An antibody Fv against an Escherichia coli phage tail protein

The starting design is an antibody Fv that lays its long CDR-H3 along a strand of the target, with CDR-H2 on the neighbouring sheet and the VL loops beside a proline-containing loop. The target is a phage tail protein from Escherichia coli, possibly just one domain of it.

Target sequence: MRVFTCDFKVEANERDSFEKFLARHEGYKSFFWRPPGINRKIRVVCRTWSATEHITYTDFSCQFDEVVI

Starting design: VH: EVQLLESGGGLVQPGGSLRLSCAASGFTFSKYYMAWVRQAPGKGLEWVSRINESGSITHYADSVKGRFTISRDNSKNTLYLQMNSLRAEDTAVYYCAGNNAYEKYGGIYIIYKHFDHWGQGTLVTVSS VL: DIQMTQSPSSLSASVGDRVTITCRASQSIYDYLAWYQQKPGKAPKLLIYKASTLQTGVPSRFSGSGSGTEFSLTISGLQPDDFATYYCQQAFDYPLTFGQGTKVEIK

Modelled complex:
């Protein structure tokens, strides 16, 4: 139900797996994620994200919707 | 010795423009998320804008979207705020602020959104 | 937008007192809560982040607690240097928002 934005910095060696994880959920499939500072998994949908690639890392800004189950 | 020194404040008429600068020293500026936070006279704190390390991600308060532009030049250790179409409501002391605190999971960093470095502020007065 | 409400707006206290300031969020911000101290004519200073983590160099008489929507800042054994205005800030989502402030005055 809630929308919130997370900004990430992802090292180059992990960029492909991170992006593949986001893309696998196609903006509509929910998934469980345990954010830092939350001591349990929450169910979210990543509607959109943006990525800016640098030599050693990629910046991601992700918009999540928290889904109540 | 961490220092953030804002400049460029002053008196301007409604509809005018100002460019604020924040000179950073005593820390690795290019590793910090930077922000502008303002405080109207006698009032509380209001977040204005935030920019990531590279400048590729920016966020703005709704009250300033389309009028203000945050930017940075890491080669000069300087943060900027271009302020256009100024209104009386923009009158405030403008603080430069930043942080680089994060949670790390392998090679994935999630950056906190609090501020541990602050400048002294520069006053912007918008008055007709 | 996540609104942050502090209470009280002001309080009077004596050196040595234990004081508690509360901060309420309009929706859960988990533990993404920071506390700042501000003295007149000065910039804010970070005291606590992630609800309860004391910033380096901040005296241990400051402590923070809470999660979700309800948070507290406690000063145990108030010192002359502690008379200031205190702000909470949610650090969870944009727009980043502050409480309206609590002024701690000498009695």
């Amino acid at each position: 139900m809630r929308v919130f934005t997370c900004d990430f910095k992802v090292e180059a060696n992990e960029r492909d797996s991170f992006e593949k994880f986001l893309a696998r959920h196609e903006g509509y499939k929910s998934f469980f994620w345990r954010p830092p500072g939350i001591n349990r998994k929450i169910r979210v949908v990543c509607r959109t994200w943006s990525a800016t690639e640098h030599i050693t890392y990629t910046d991601f800004s992700c918009q999540f919707d928290e889904v109540v189950i | 010795e961490v220092q953030l020194l804002e400049s460029g404040g002053g008196l301007v008429q409604p509809g005018g423009s100002l460019r604020l600068s924040c000179a950073a020293s005593g820390f690795t500026f290019s590793k910090y998320y930077m922000a502008w936070v303002r405080q109207a006279p006698g009032k509380g704190l209001e977040w204005v804008s935030r920019i990531n390390e590279s400048g590729s991600i920016t966020h703005y308060a709704d009250s300033v979207k389309g009028r203000f532009t945050i930017s940075r030049d890491n080669s000069k250790n300087t943060l900027y705020l271009q302020m256009n179409s100024l209104r009386a409501e923009d009158t405030a002391v403008y603080y430069c602020a930043g942080n680089n605190a994060y949670e790390k999971y392998g090679g994935i960093y999630i950056i906190y959104k609090h501020f541990d470095h602050w400048g002294q502020g520069t006053l912007v007065t918008v008055s007709s | 937008d996540i609104q942050m409400t502090q209470s009280p707006s002001s309080l009077s206290a004596s050196v040595g007192d234990r004081v508690t300031i509360t901060c309420r969020a309009s929706q859960s911000i988990y533990d993404y809560l920071a506390w700042y101290q501000q003295k007149p004519g000065k910039a804010p200073k970070l005291l606590i982040y992630k609800a309860s983590t004391l910033q380096t160099g901040v005296p241990s008489r400051f402590s923070g607690s809470g999660s979700g929507t309800e948070f507290s800042l406690t000063i145990s054994g108030l010192q002359p240097d502690d008379f200031a205005t205190y702000y909470c800030q949610q650090a969870f989502d944009y727009p980043l928002t502050f409480g309206q402030g609590t002024k701690v005055e000498i009695k």

All structures here are modelled, and every binding outcome is a prediction drawn from them, not a measurement. Numbering is sequential along each chain, and residues without a VH or VL label belong to the target.

In CDR-H3, VH G107 and VH Y109 pair backbone to backbone with E11 and K9, while VH I108 and VH I110 lie against F8. CDR-H2 hydrogen-bonds to D59 and D7, and the VL loops cover R2, F4, T5 and P36 to I38.

The first trial is VH N52K, replacing an asparagine that hydrogen-bonds to D59. Introduced into the binder, it gives a lower predicted affinity. The model cannot place this variant reliably, so there are no new contacts to read. Lysine next to an aspartate looks attractive, but it may be too long for a site where VH S54 and VH S56 also bond to D59.

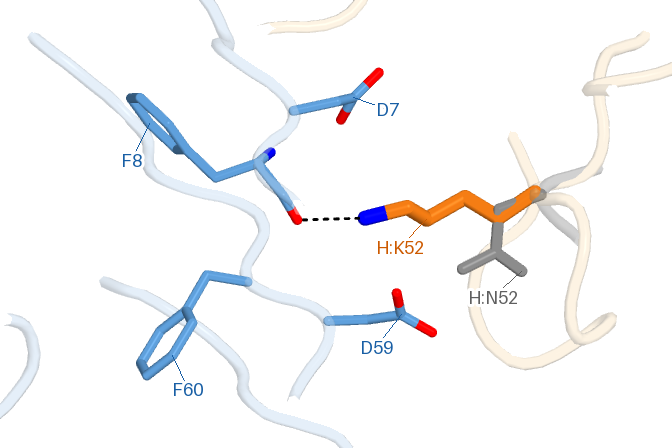
VH N52K near target D7, F8, D59 and F60, with the old side chain gray, the new one orange and target residues blue. Only one of the repeated predictions is pictured each time, with dashes for its possible hydrogen bonds; a bond that most other predictions lack is treated as absent in the text.

The next trial pairs VH Y109R with VL Y94D. VH Y109 lies across K9 and E11 and hydrogen-bonds to E11, while VL Y94 rests on T5 and bonds to D7. Built from the best design so far, still the starting one, this variant is predicted to be the weaker binder. Its pose is again uncertain. Losing the rings and putting like charges near K9 and D7 could both hurt, but the edits cannot be separated.

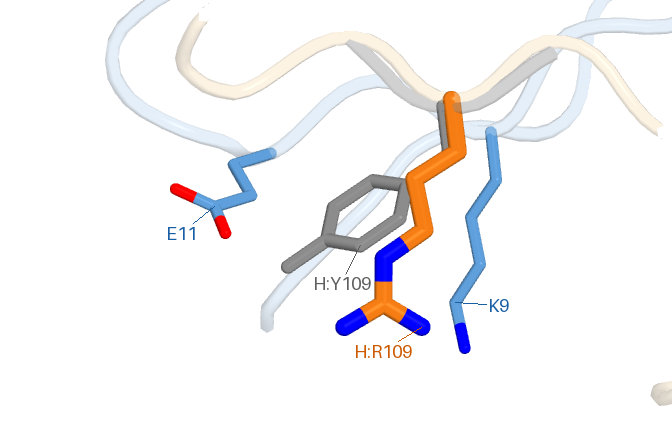
VH Y109R beside target K9 and E11.

VL Y30S removes a tyrosine that lies against R2 and I38 and hydrogen-bonds to R2 and E66. Think of it as a predicted downgrade to binding. The serine only grazes P36, and VL Q27 loses its bond to R2 as well. Serine keeps a hydroxyl, but apparently lacks the reach and surface that make the tyrosine useful.

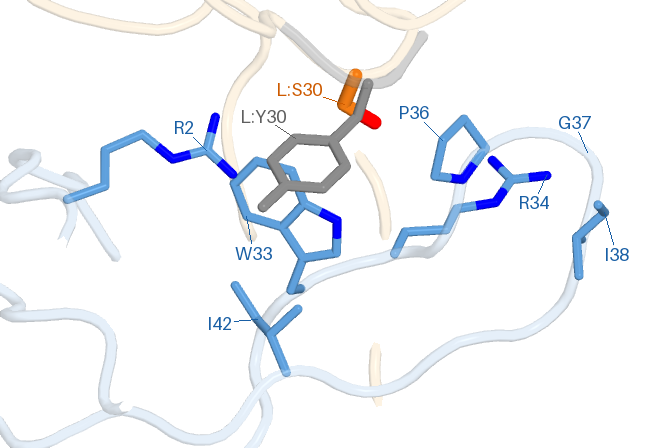
VL Y30S with target R2, P36, I38 and I42.

Next, VL Y30N changes the same tyrosine, together with VH E53D, which shortens a glutamate salt-bridged to K9. Carrying both, the binder is expected to interact more weakly than the best design so far. VH D53 keeps the salt bridge, and VL N30 still meets R2 and I38 but misses E66. VH S56 and VH H59 also lose their bonds to D59 and D7. The result fits a need for tyrosine's reach, though either edit could be responsible.

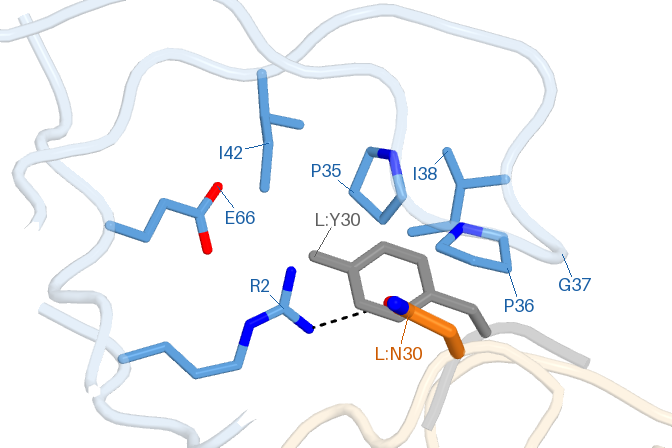
VL Y30N with target R2, I38, I42 and E66.

The following trial enlarges two residues, with VH Y33W and VL D31E. The tyrosine only brushes D7, and the aspartate sits against G37. With these edits in the binder, predicted affinity improves. The tryptophan settles against D7, while the glutamate touches I38 and forms a salt bridge with R40. A broader ring and a longer acid plausibly close gaps, though their shares are unknown. Both are carried forward in the new best design so far.

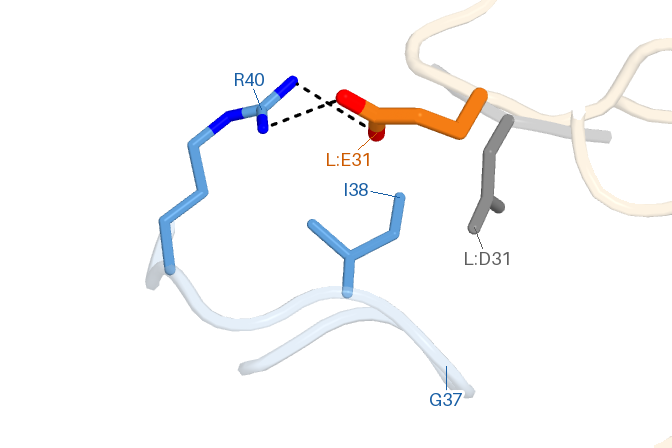
VL D31E with target G37, I38 and R40.

VL Q27K replaces a glutamine that hydrogen-bonds to R2. Made from the updated design, the variant is predicted to bind neither more strongly nor more weakly. The lysine makes only glancing contact with R2, so the original bond probably contributes little. The edit is not kept.

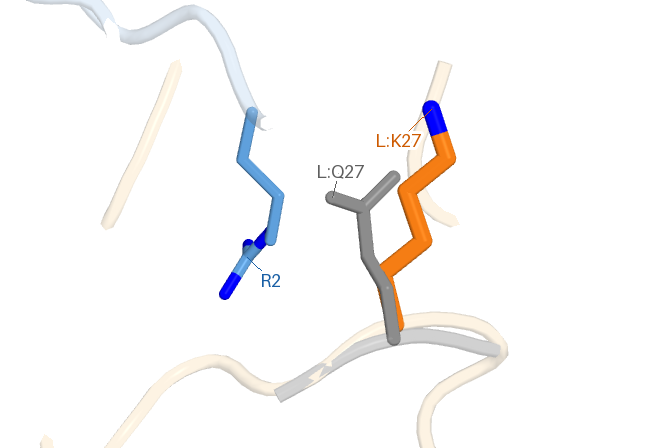
VL Q27K beside target R2.

VL D93T alters an aspartate that rests on F4 and hydrogen-bonds to the T5 backbone. This counts as a neutral edit for predicted binding, and it is left behind. Threonine makes the same contacts, suggesting that a small polar side chain suffices without the charge.

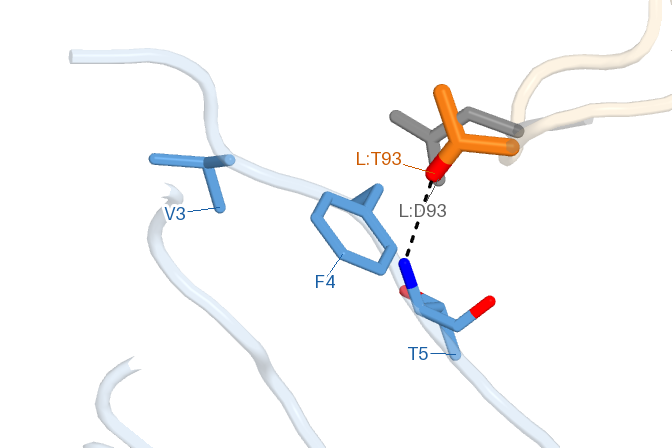
VL D93T with target V3, F4 and T5.

VL S28N and VL Y32N are tried together. The serine has a backbone hydrogen bond with R2, and the tyrosine covers P35, P36 and I38 and bonds to the P36 backbone. Carrying the pair, the binder forms a modelled interaction that roughly matches that of the best design so far. VL N28 hardly reaches R2 and VL N32 touches just G37, but VL E31 gains a backbone bond to G37, which may offset the losses. Neither edit is kept.

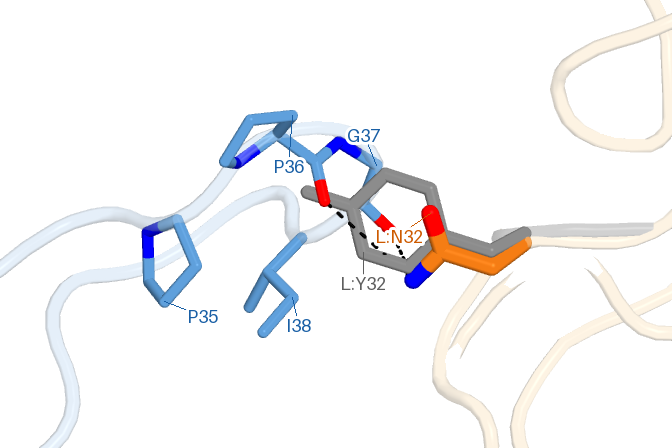
VL Y32N with target P35, P36, G37 and I38.

VH Y105R replaces a tyrosine that by now only skims R34, P36 and G37. Introduced into the binder, it gives a greatly improved predicted affinity. The arginine lies along R34 and hydrogen-bonds to its backbone, while VH E103 gains a salt bridge to R34 and a bond to the G37 backbone. Two arginines side by side might be expected to repel, but the glutamate probably tempers the charge as the cluster secures this loop. This becomes the best design so far.

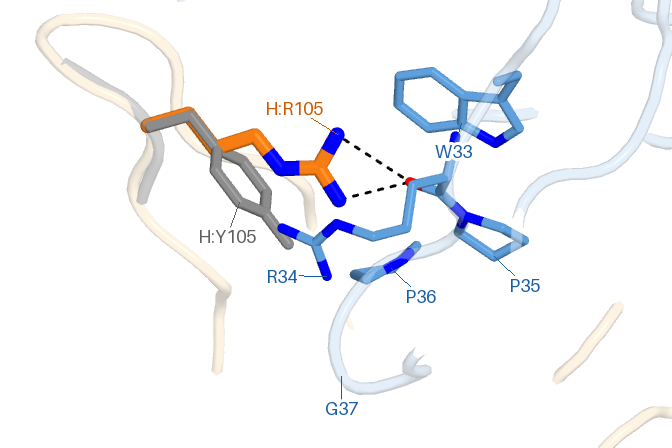
VH Y105R with target W33 through G37.

The next trial combines VH R105G, removing that arginine from R34, with VL Y32D, removing the ring from P35 and P36. Against the best design so far, this variant is predicted to be a much weaker binder. Neither new residue keeps a stable hold on the target. Losing the arginine is a likely cause, since VL Y32 was replaced earlier without net cost, although aspartate there may carry its own penalty.

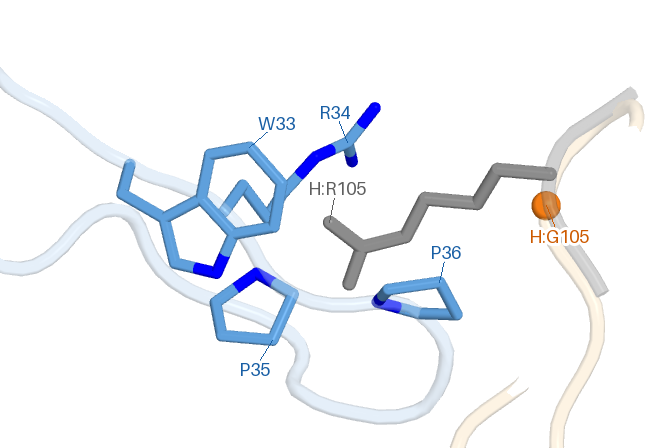
VH R105G with target W33, R34, P35 and P36.

VH R105A also takes the arginine off R34, this time alongside VH I57Y, where the isoleucine touches D59 and S61. Think of the pair as a large downgrade to predicted binding. The tyrosine makes extensive contact with S50, A51 and D59 to S61, but the alanine has no lasting contact, and the bridge from VH E103 to R34 disappears. The tyrosine's own effect is unknown, yet both trials that remove the arginine point to its importance.

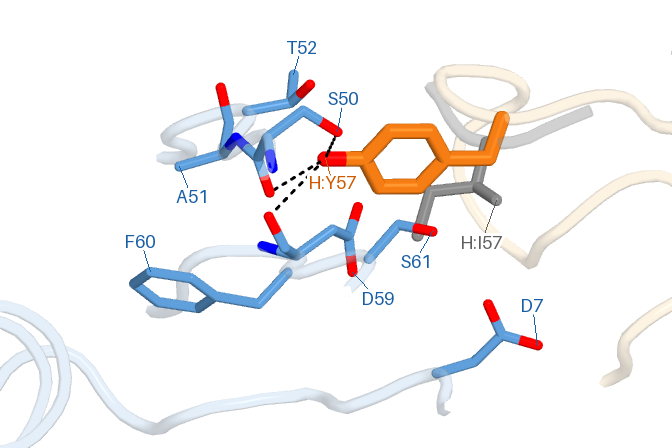
VH I57Y with target D7, S50, A51, D59, F60 and S61.

VH G107D adds a side chain to a glycine whose backbone bonds to E11 and E14. Carrying it, the binder is expected to hold the target about as well as the best design so far. Both bonds survive, and the aspartate touches both glutamates. Added contact may balance the charge repulsion. The edit is not kept.

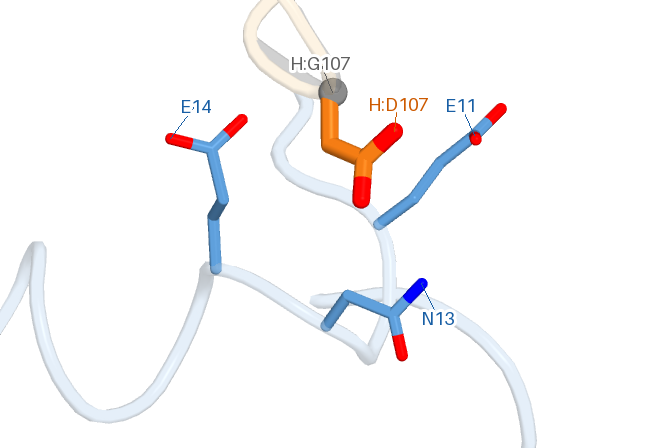
VH G107D with target E11, N13 and E14.

VH G107A puts a methyl group on the same glycine, next to E11 and E14. With it in the binder, predicted affinity is conserved. Alanine touches both glutamates and keeps the backbone pairing with E11, though not the bond to E14. That pairing, shared by all three residues, seems to matter more than the side chain. Glycine stays.

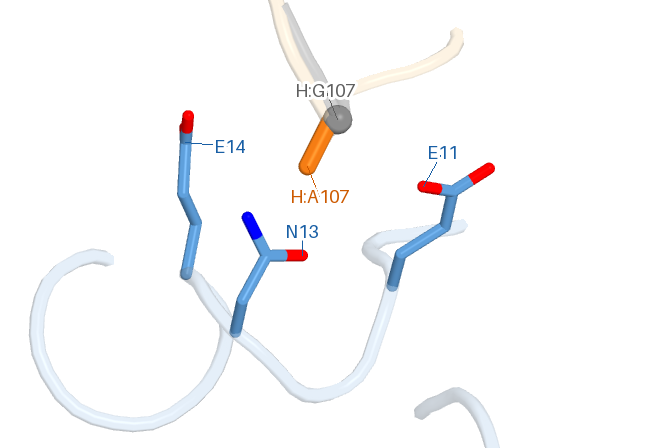
VH G107A with target E11, N13 and E14.

VH Y109V changes the tyrosine spanning K9 and E11, this time alone. Built from the best design so far, the variant is the weaker binder in the prediction. Valine preserves the backbone pairing with K9 but loses the side-chain contacts, and VH I111 and VL Y94 lose their bonds to D7. A new salt bridge from VH K104 to E11 does not make up the difference. Valine suits a strand, but this site appears to need the ring and its hydroxyl.

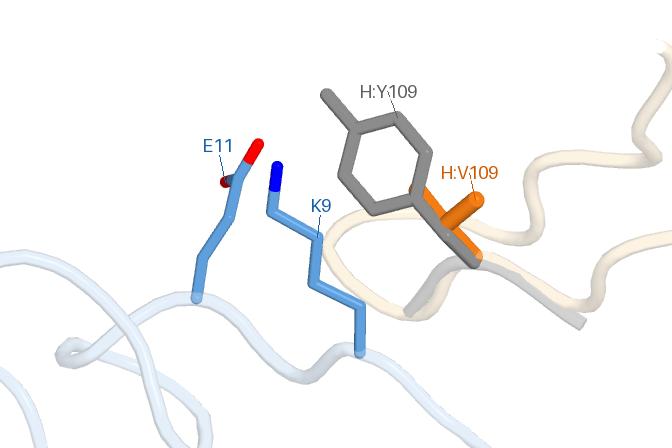
VH Y109V beside target K9 and E11.

VH E103D comes paired with VH K113L. The glutamate bridges to R34, touches P36 and bonds to the G37 backbone, and the lysine bonds to the T5 backbone. Together they are predicted to be neutral for binding, and neither is kept. The aspartate retains P36 and G37 but loses R34, and the leucine makes no persistent contact. The contacts do not explain why this costs so little, but the salt bridge alone seems unlikely to account for the gain from VH R105.

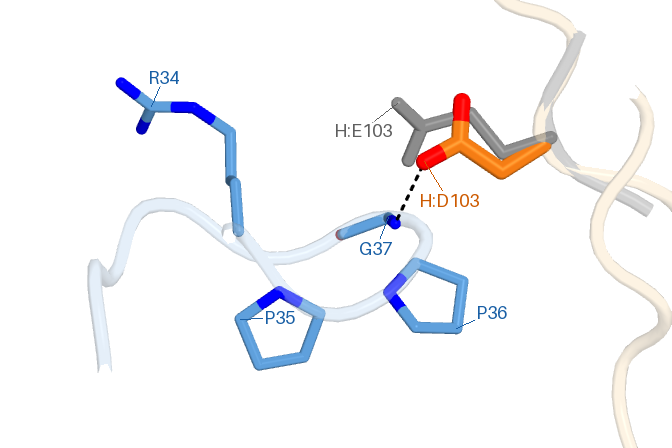
VH E103D with target R34, P35, P36 and G37.

The best design overall carries VH Y33W, VH Y105R and VL D31E. It is predicted to bind far better than the start, with a confidently modelled interface.

Final design: VH: EVQLLESGGGLVQPGGSLRLSCAASGFTFSKYWMAWVRQAPGKGLEWVSRINESGSITHYADSVKGRFTISRDNSKNTLYLQMNSLRAEDTAVYYCAGNNAYEKRGGIYIIYKHFDHWGQGTLVTVSS VL: DIQMTQSPSSLSASVGDRVTITCRASQSIYEYLAWYQQKPGKAPKLLIYKASTLQTGVPSRFSGSGSGTEFSLTISGLQPDDFATYYCQQAFDYPLTFGQGTKVEIK

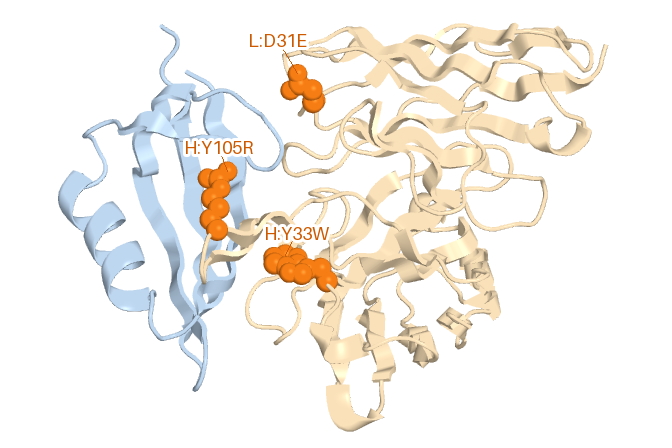
The final complex, with the target pale blue, the binder pale orange and side chains that differ from the start shown as orange spheres.

For this target, the predictions favor a CDR-H3 that pairs with the strand from D7 to E11, with tyrosine at VH 109 over K9 and E11 and, most clearly, arginine at VH 105 reaching the R34 backbone. They also favor tyrosine at VL 30 to span R2 and E66, and a compact hydrogen-bonding residue at VH 52 facing D59. Tryptophan at VH 33 against D7 and glutamate at VL 31 reaching R40 are supported as a pair. VL 27, VL 93 and VH 107 tolerate the substitutions tried. The changes to avoid are shrinking VH R105, VH Y109 or VL Y30, and putting lysine at VH 52. Charge alone is a poor guide here, and the predictions favor side chains whose length and shape fit the site.